# Designing a minibinder against a bacterial phosphoesterase

The target is a bacterial phosphoesterase.

Target sequence: MKIAIMSDSHDHVPHLRAAVLHCNAFGITMIIHCGDLISPFMLDELAAFNGPVHLIYGNNAGDQHLISQWCGTRFPTITHHGTFGAVEAAGRRLAFDHYPQLARGLASQGSFDVVCCGHNHMYKVEKIGNTLLVNPGELLGKDGQPTFCVIDCASLAAERVEVGAALGS

Starting binder: GRERAEEILRELASYAPPEYRRTLLRFIDRVATGDYGEEEKKEQYRAILPQFRKYRDMFDISEEEFERLLEEVERLL

Predicted starting complex, target first:
Amino acid sequence: MKIAIMSDSHDHVPHLRAAVLHCNAFGITMIIHCGDLISPFMLDELAAFNGPVHLIYGNNAGDQHLISQWCGTRFPTITHHGTFGAVEAAGRRLAFDHYPQLARGLASQGSFDVVCCGHNHMYKVEKIGNTLLVNPGELLGKDGQPTFCVIDCASLAAERVEVGAALGS
Amino acid sequence: GRERAEEILRELASYAPPEYRRTLLRFIDRVATGDYGEEEKKEQYRAILPQFRKYRDMFDISEEEFERLLEEVERLL
């Protein structure tokens, strides 16, 4: 079972759309989005995924009321967890918190197999004890290539996926 | 070109209910003032046009005028 971890898409529809297309094409069965999804219409892009989506808020103060209203209603496959989430998938315990400092604290507790974060737009995968701490980078692509991460739940192998935006094509 | 398309998108946003109007206007402002190249700005606007049509029912404007404005945006982008 493969899970996609992504973050910081902001309002960049083309990059989020490309990431979701990859997930549908490559046997991804769950998306965890670690926050800084700003506008409610970005939920439409996530809802094009052929599986469950788990979403949290980041430091974004924007359209939180509409995002909360539309998750689980207009978009029944998208579960919004507020500011912190945890799920089980394929026998793995996964947690997600937008802030890397908080995520590191969670990883240090040893209660999860994978802890996911975002915020600083820096792709990084590191092991803390027996826990994999994953920052998937940013889908916005402001500070470099837009990226996300694919986790193989059986091995806990992490794959960095660069989103090839076909700008001008 | 793009600046004119932005004007039309702001006009379309004015027909949305207040909360969604704010969403759309903030999006346009972030793209317009963002550190993006000209083509990337156009791509971002072009990508949301299907969502304008999907959520047509939220806009207080005739179907004919709604489509006329969107088609003009498509031509400008």
């Amino acid at each position: 079972m493969k899970i996609a971890i992504m973050s910081d898409s902001h309002d960049h529809v083309p990059h989020l759309r490309a990431a979701v297309l990859h997930c549908n094409a490559f046997g991804i069965t769950m998306i965890i989005h670690c926050g800084d999804l700003i506008s409610p219409f970005m939920l439409d892009e996530l809802a094009a995924f052929n599986g469950p989506v788990h979403l949290i808020y980041g430091n974004n103060a924007g359209d939180q009321h509409l995002i909360s209203q539309w998750c689980g209603t207009r978009f029944p496959t998208i579960t919004h967890h507020g500011t912190f989430g945890a799920v089980e998938a394929a026998g793995r315990r996964l947690a997600f918190d937008h802030y890397p400092q908080l995520a590191r604290g969670l990883a240090s507790q040893g209660s999860f197999d994978v802890v996911c974060c975002g915020h600083n737009h820096m792709y990084k995968v590191e092991k803390i004890g027996n826990t994999l701490l994953v920052n998937p980078g940013e889908l916005l692509g402001k500070d470099g290539q837009p990226t996300f991460c694919v986790i193989d739940c059986a091995s806990l192998a992490a794959e960095r996926v660069e989103v090839g935006a076909a700008l001008g094509s | 070109g793009r600046e004119r398309a932005e004007e039309i998108l702001r006009e379309l946003a004015s027909y949305a209910p207040p909360e969604y109007r704010r969403t759309l206007l903030r999006f346009i402002d972030r793209v317009a003032t963002g550190d993006y190249g000209e083509e990337e700005k156009k791509e971002q606007y072009r990508a949301i046009l299907p969502q304008f049509r999907k959520y047509r029912d939220m806009f207080d404007i005739s179907e004919e005028e709604f489509e006329r404005l969107l088609e003009e945006v498509e031509r400008l982008l």

Every structure and binding outcome here is a computed prediction, with no experimental measurement behind it.

## 1. Positions 20, 43, 44 and 47

The starting binder, our current lead, receives Y to I at position 20, E to V at 43, Q to Y at 44 and A to R at 47. The old residues touch, respectively, target W70, P14, H12 and the V13/P14/R17 patch.

The result is a large predicted loss, so the lead stands. No reliable complex emerges, and no single replacement can be blamed.

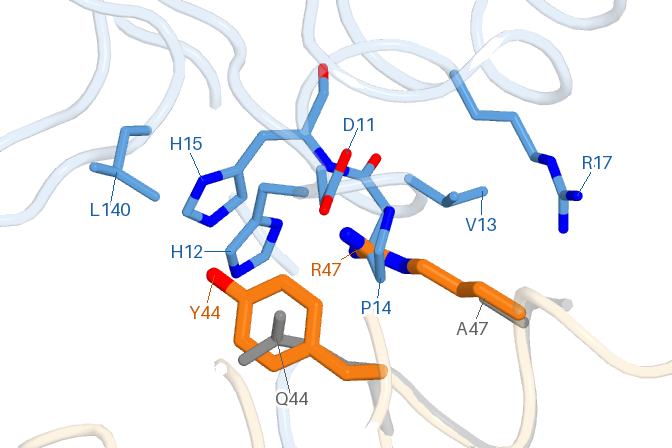
Replacements at 44 and 47, overlaid on the earlier pose near target H12 and P14 (old side chains gray, new orange, target blue). Dashes in these pictures mark polar contacts in a single prediction; some don't hold up in repeat predictions, and the text doesn't count them.

## 2. Position 26

R to Q at position 26 replaces a helix 2 residue that forms a salt bridge with target D63.

This design is expected to be a weaker binder and is dropped. Its placement is uncertain, but losing the positive charge may matter.

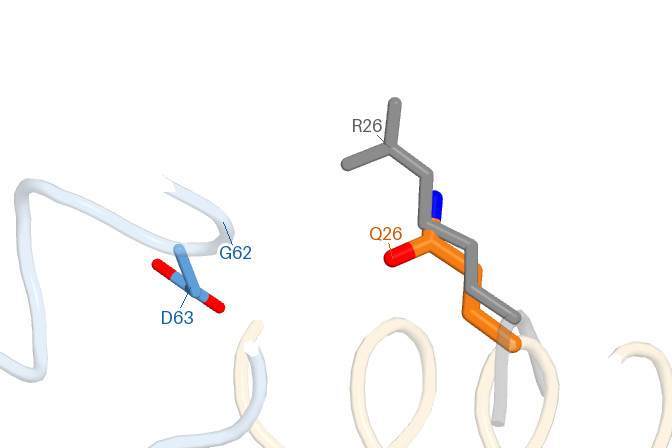
R to Q at position 26, near target G62 and D63.

## 3. Position 23

T to S at position 23 removes a methyl group from helix 2. Binder T23 rests against target P40 and F41 and hydrogen-bonds to D63.

A predicted gain makes this the current lead. S23 keeps the hydrogen bond, while binder Y20 gains contact with target P40 and L66. A smaller side chain may let the helix settle better.

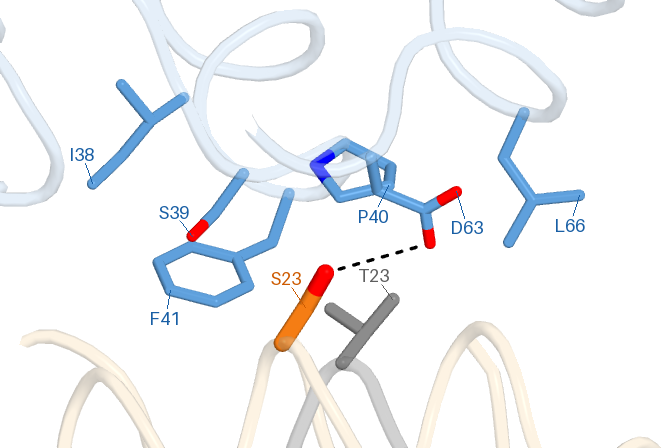
T to S at position 23, near target P40, F41 and D63.

## 4. Position 30

R to E at position 30 reverses a charge. Binder R30 touches target L140 and holds D11 through a salt bridge and a backbone hydrogen bond.

The replacement is predicted to weaken binding and is set aside. E30 finds no lasting partner here, plausibly because target D11 repels it.

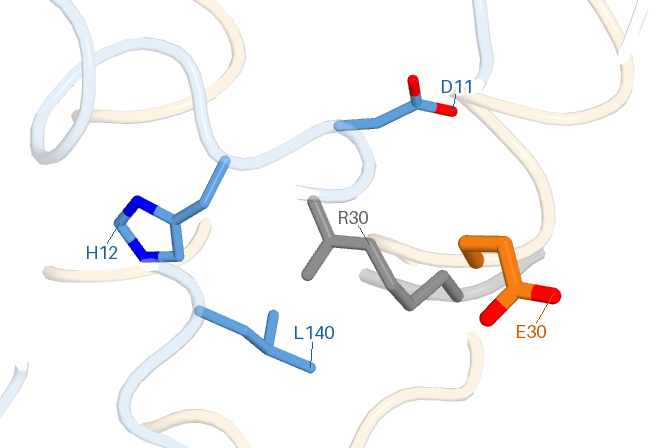
R to E at position 30, near target D11 and L140.

## 5. Position 36

Y to F at position 36 takes the hydroxyl off a loop residue that only grazes target H12 and L140.

The design is inferior by the score, leaving the lead unchanged. F36 lies against target L140, but binder Y20 loses target P40 and L66, which may outweigh that contact.

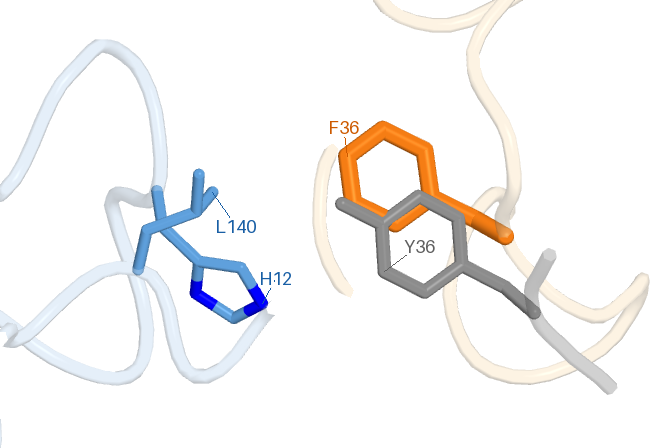
Y to F at position 36, near target H12 and L140.

## 6. Position 34

G to F at position 34 adds a ring where the binder's loop has no persistent target contact.

A large predicted loss rules it out, although F34 reaches target L140 and K142. Perhaps the loop needs glycine's backbone freedom.

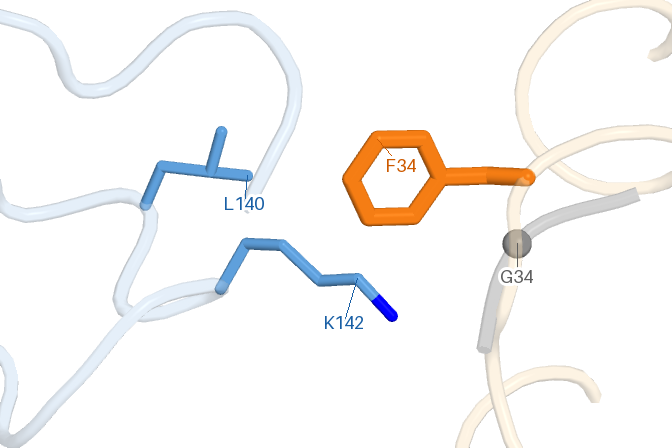
G to F at position 34, near target L140 and K142.

## 7. Positions 27, 30, 48 and 55

This design combines F to K at position 27, R to H at 30, I to W at 48 and Y to E at 55. Between them, the first three originals cover target D11, F41 and L140, while Y55 meets target D44, W70 and R74.

It is expected to be a much weaker binder and is discarded. Its binding mode is unresolved, though trading aromatic contacts for charges could contribute.

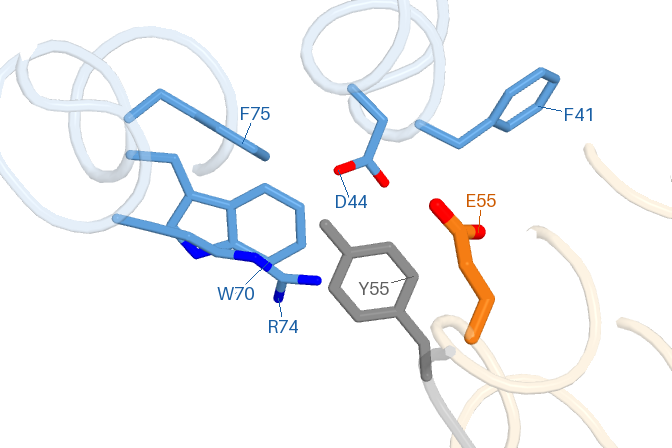
Y to E at position 55, near target D44, W70 and R74.

## 8. Position 44

Q to N at position 44 shortens a helix 3 side chain lying against target H12 and P14.

The outcome is a predicted loss, so Q44 stays. N44 instead hydrogen-bonds to the backbone of target V13, apparently a poor exchange for the longer residue's packing.

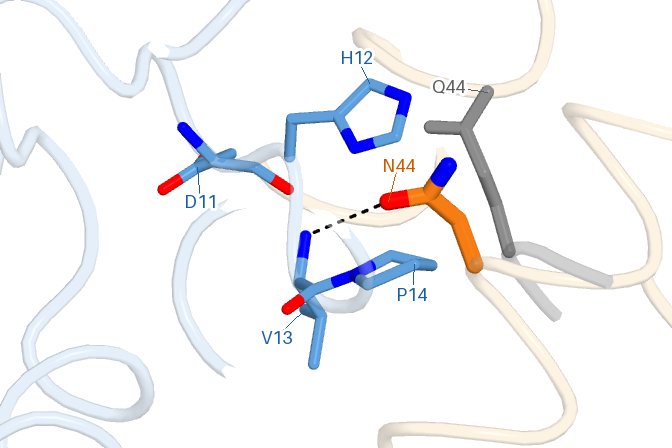
Q to N at position 44, near target H12, V13 and P14.

## 9. Position 40

E to L at position 40 makes a helix 3 residue hydrophobic. In the current lead, E40 has no consistent target partner.

Binding is predicted to weaken, and E40 remains. L40 does touch target H12, but binder Y20 again loses target P40 and L66, suggesting a less favorable overall fit.

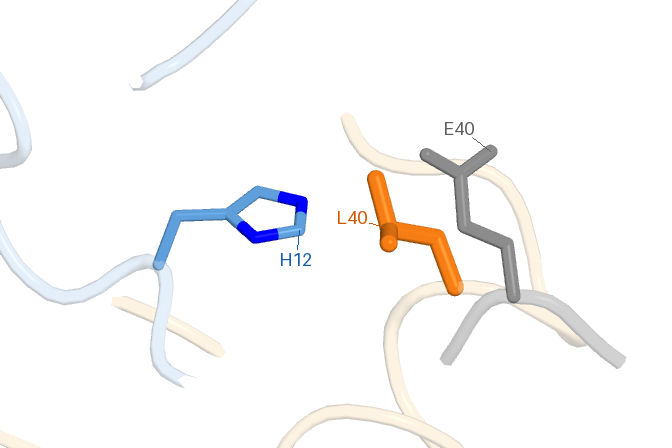
E to L at position 40, near target H12.

## 10. Positions 19, 24, 36 and 55

The replacements are E to A at position 19, L to F at 24, Y to V at 36 and Y to W at 55. E19 contacts target H65 and L66, L24 meets target F41, Y36 skims the surface, and Y55 hydrogen-bonds to target D44.

Far inferior by the score, the design is dropped. Without a trustworthy pose, the cause stays open.

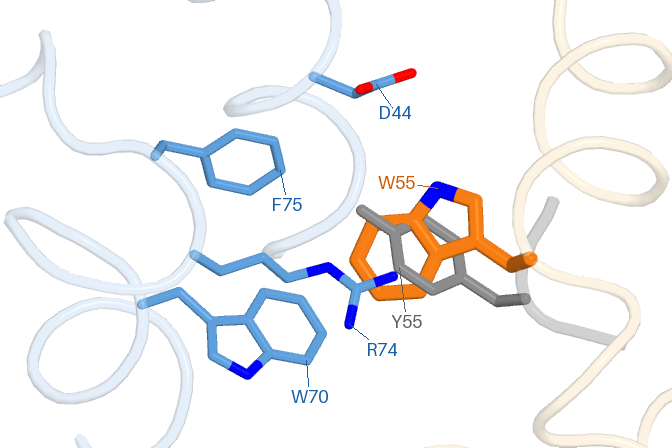
Y to W at position 55, near target D44, W70 and R74.

## 11. Positions 24, 27, 51 and 55

Here L to K at position 24 joins F to Y at 27, Q to D at 51 and Y to Q at 55. The first three originals all touch target F41, and Y55 lies against target W70.

The set is predicted to weaken binding greatly, and the lead holds. The complex cannot be modelled reliably; poorer hydrophobic cover for those rings is one possible reason.

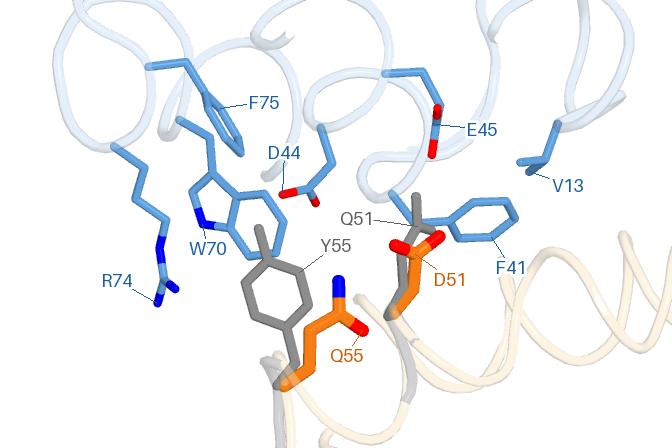
Replacements at 51 and 55, overlaid on the earlier pose near target F41, D44 and W70.

## 12. Position 51

Q to F at position 51 replaces a helix 3 amide that hydrogen-bonds to target E45 and the F41 backbone.

This brings a predicted loss and is not kept. F51 still touches target F41, but its ring can form neither hydrogen bond, a likely cost.

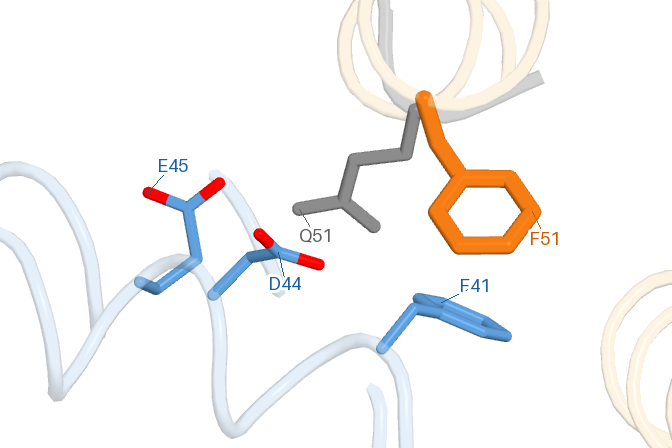
Q to F at position 51, near target F41, D44 and E45.

## 13. Position 20

Y to E at position 20 exchanges a ring nestled against target P40 and L66 for an acid.

A weaker binder is expected, so Y20 stays. E20 touches target W70 instead, and binder F27 and I48 lose target F41. A charge probably suits this nonpolar patch poorly.

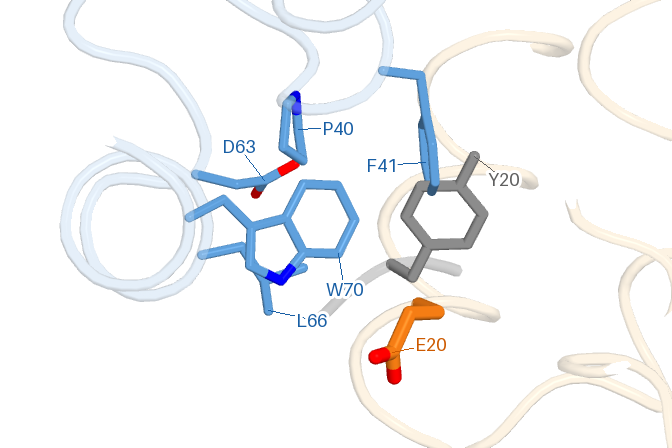
Y to E at position 20, near target P40, L66 and W70.

## 14. Positions 26, 30, 36 and 51

This design carries R to K at position 26, R to E at 30, Y to F at 36 and Q to Y at 51. In the current lead, R26 hydrogen-bonds to the target's I38 backbone, R30 pairs with target D11, Y36 brushes target H12 and L140, and Q51 bonds to target F41 and E45.

The combination is superior by the score and becomes the current lead. K26 touches target I38 and hydrogen-bonds to N60, E30 bonds to target H10, and F36 meets target L140. Y51 lies across target F41, D44 and E45, keeping the E45 hydrogen bond that F51 lacks.

No replacement can take sole credit. Since E30 and F36 each give a predicted loss alone, their effects may depend on their neighbors.

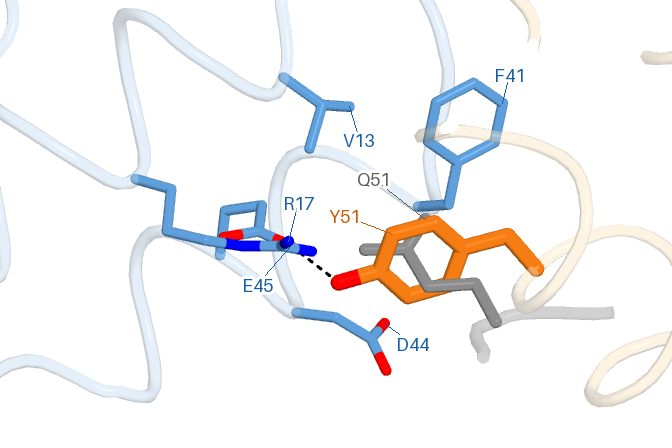
Q to Y at position 51, near target F41, D44 and E45.

## 15. Position 23

S to R at position 23 enlarges a residue that now hydrogen-bonds to target S39.

The predicted loss is large, and the lead is unchanged. R23 forms a salt bridge with target D63, yet binder Y20 and K26 lose target P40 and I38, respectively. Its bulk probably displaces the helix.

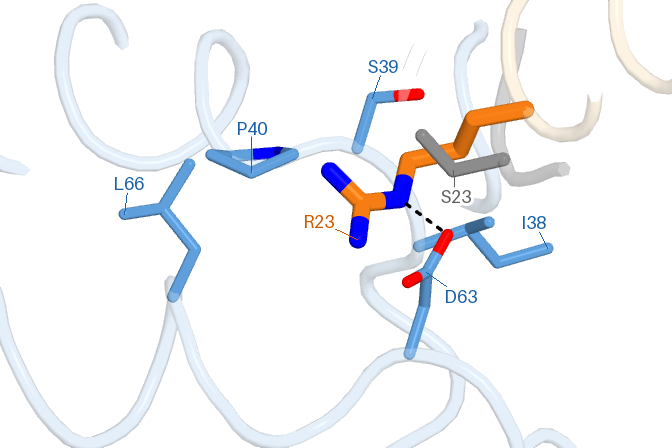
S to R at position 23, near target S39, P40 and D63.

## 16. Positions 11, 26, 27 and 67

E to R at position 11 accompanies K to R at 26, F to Y at 27 and E to D at 67. Binder E11 and E67 lack stable target contacts; K26 meets target I38 and N60, and F27 meets target D11.

The design is far inferior by the score and is discarded. R26 pairs with target D63, and Y27 adds target V13 and F41. However, binder E30 loses target H10 and sits near acidic D11, so repulsion may contribute.

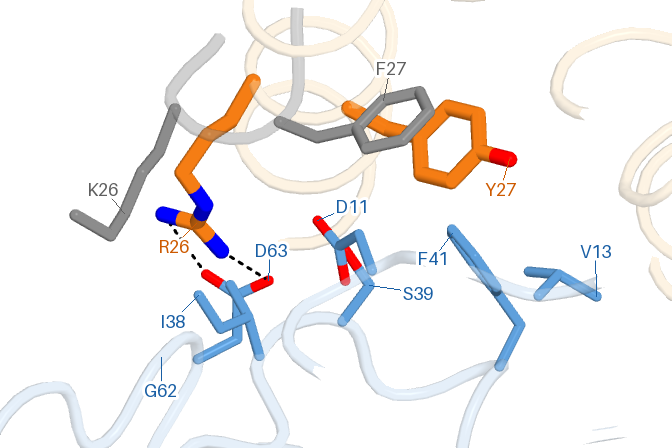
K to R at position 26 and F to Y at 27, near target D11, F41 and D63.

## 17. Position 23

S to A at position 23 removes the hydroxyl from the residue hydrogen-bonded to target S39.

The replacement is predicted to strengthen binding and is kept. A23 fits against target I38 and S39, while binder E19 gains contacts along target D63, Q64 and H65. Across T, S, R and A, smaller size seems to matter more than polar bonding.

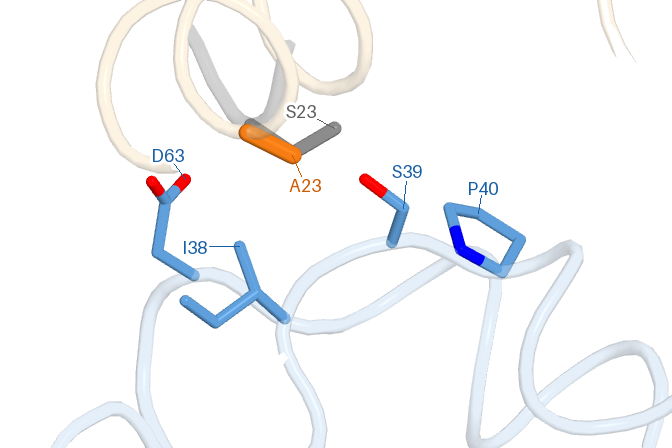
S to A at position 23, near target I38 and S39.

## What this target wants

Design 17 is the best overall, a large predicted gain over the start. It carries A23, K26, E30, F36 and Y51.

Final binder: GRERAEEILRELASYAPPEYRRALLKFIDEVATGDFGEEEKKEQYRAILPYFRKYRDMFDISEEEFERLLEEVERLL

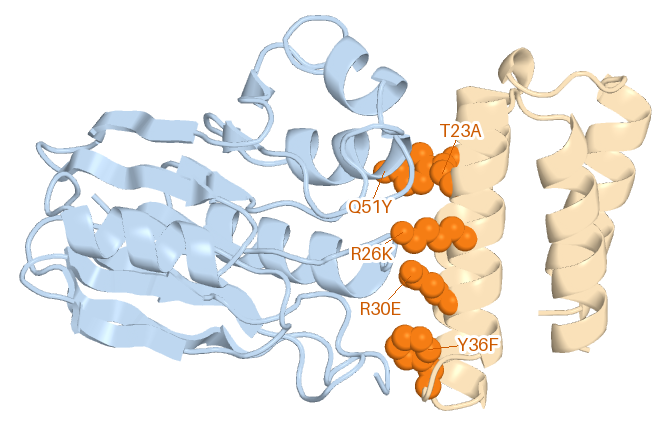
The final complex, with the target pale blue, the binder pale orange and changed side chains as orange spheres.

On binder helix 2, the predictions favor a very small residue at 23 and an aromatic at 20, against target P40 and F41. The best model also retains binder E19 along target H65 and L66, R22 paired with target D63, and F27 against target D11. A positive residue at 26 appears useful, although K26, E30, F36 and Y51 are supported only as a set.

On helix 3, they favor Q over N at 44, and a side chain at 51 that both covers target F41 and hydrogen-bonds to E45. Binder I48 and Y55 add packing around target F41 and W70, while binder K54 pairs with target D44.

The predictions disfavor bulk at binder positions 23 and 34, an acid at 20, leucine at 40 and an isolated charge reversal at 30. A new contact often comes at the expense of others, so they favor judging each replacement by its effect on the whole interface.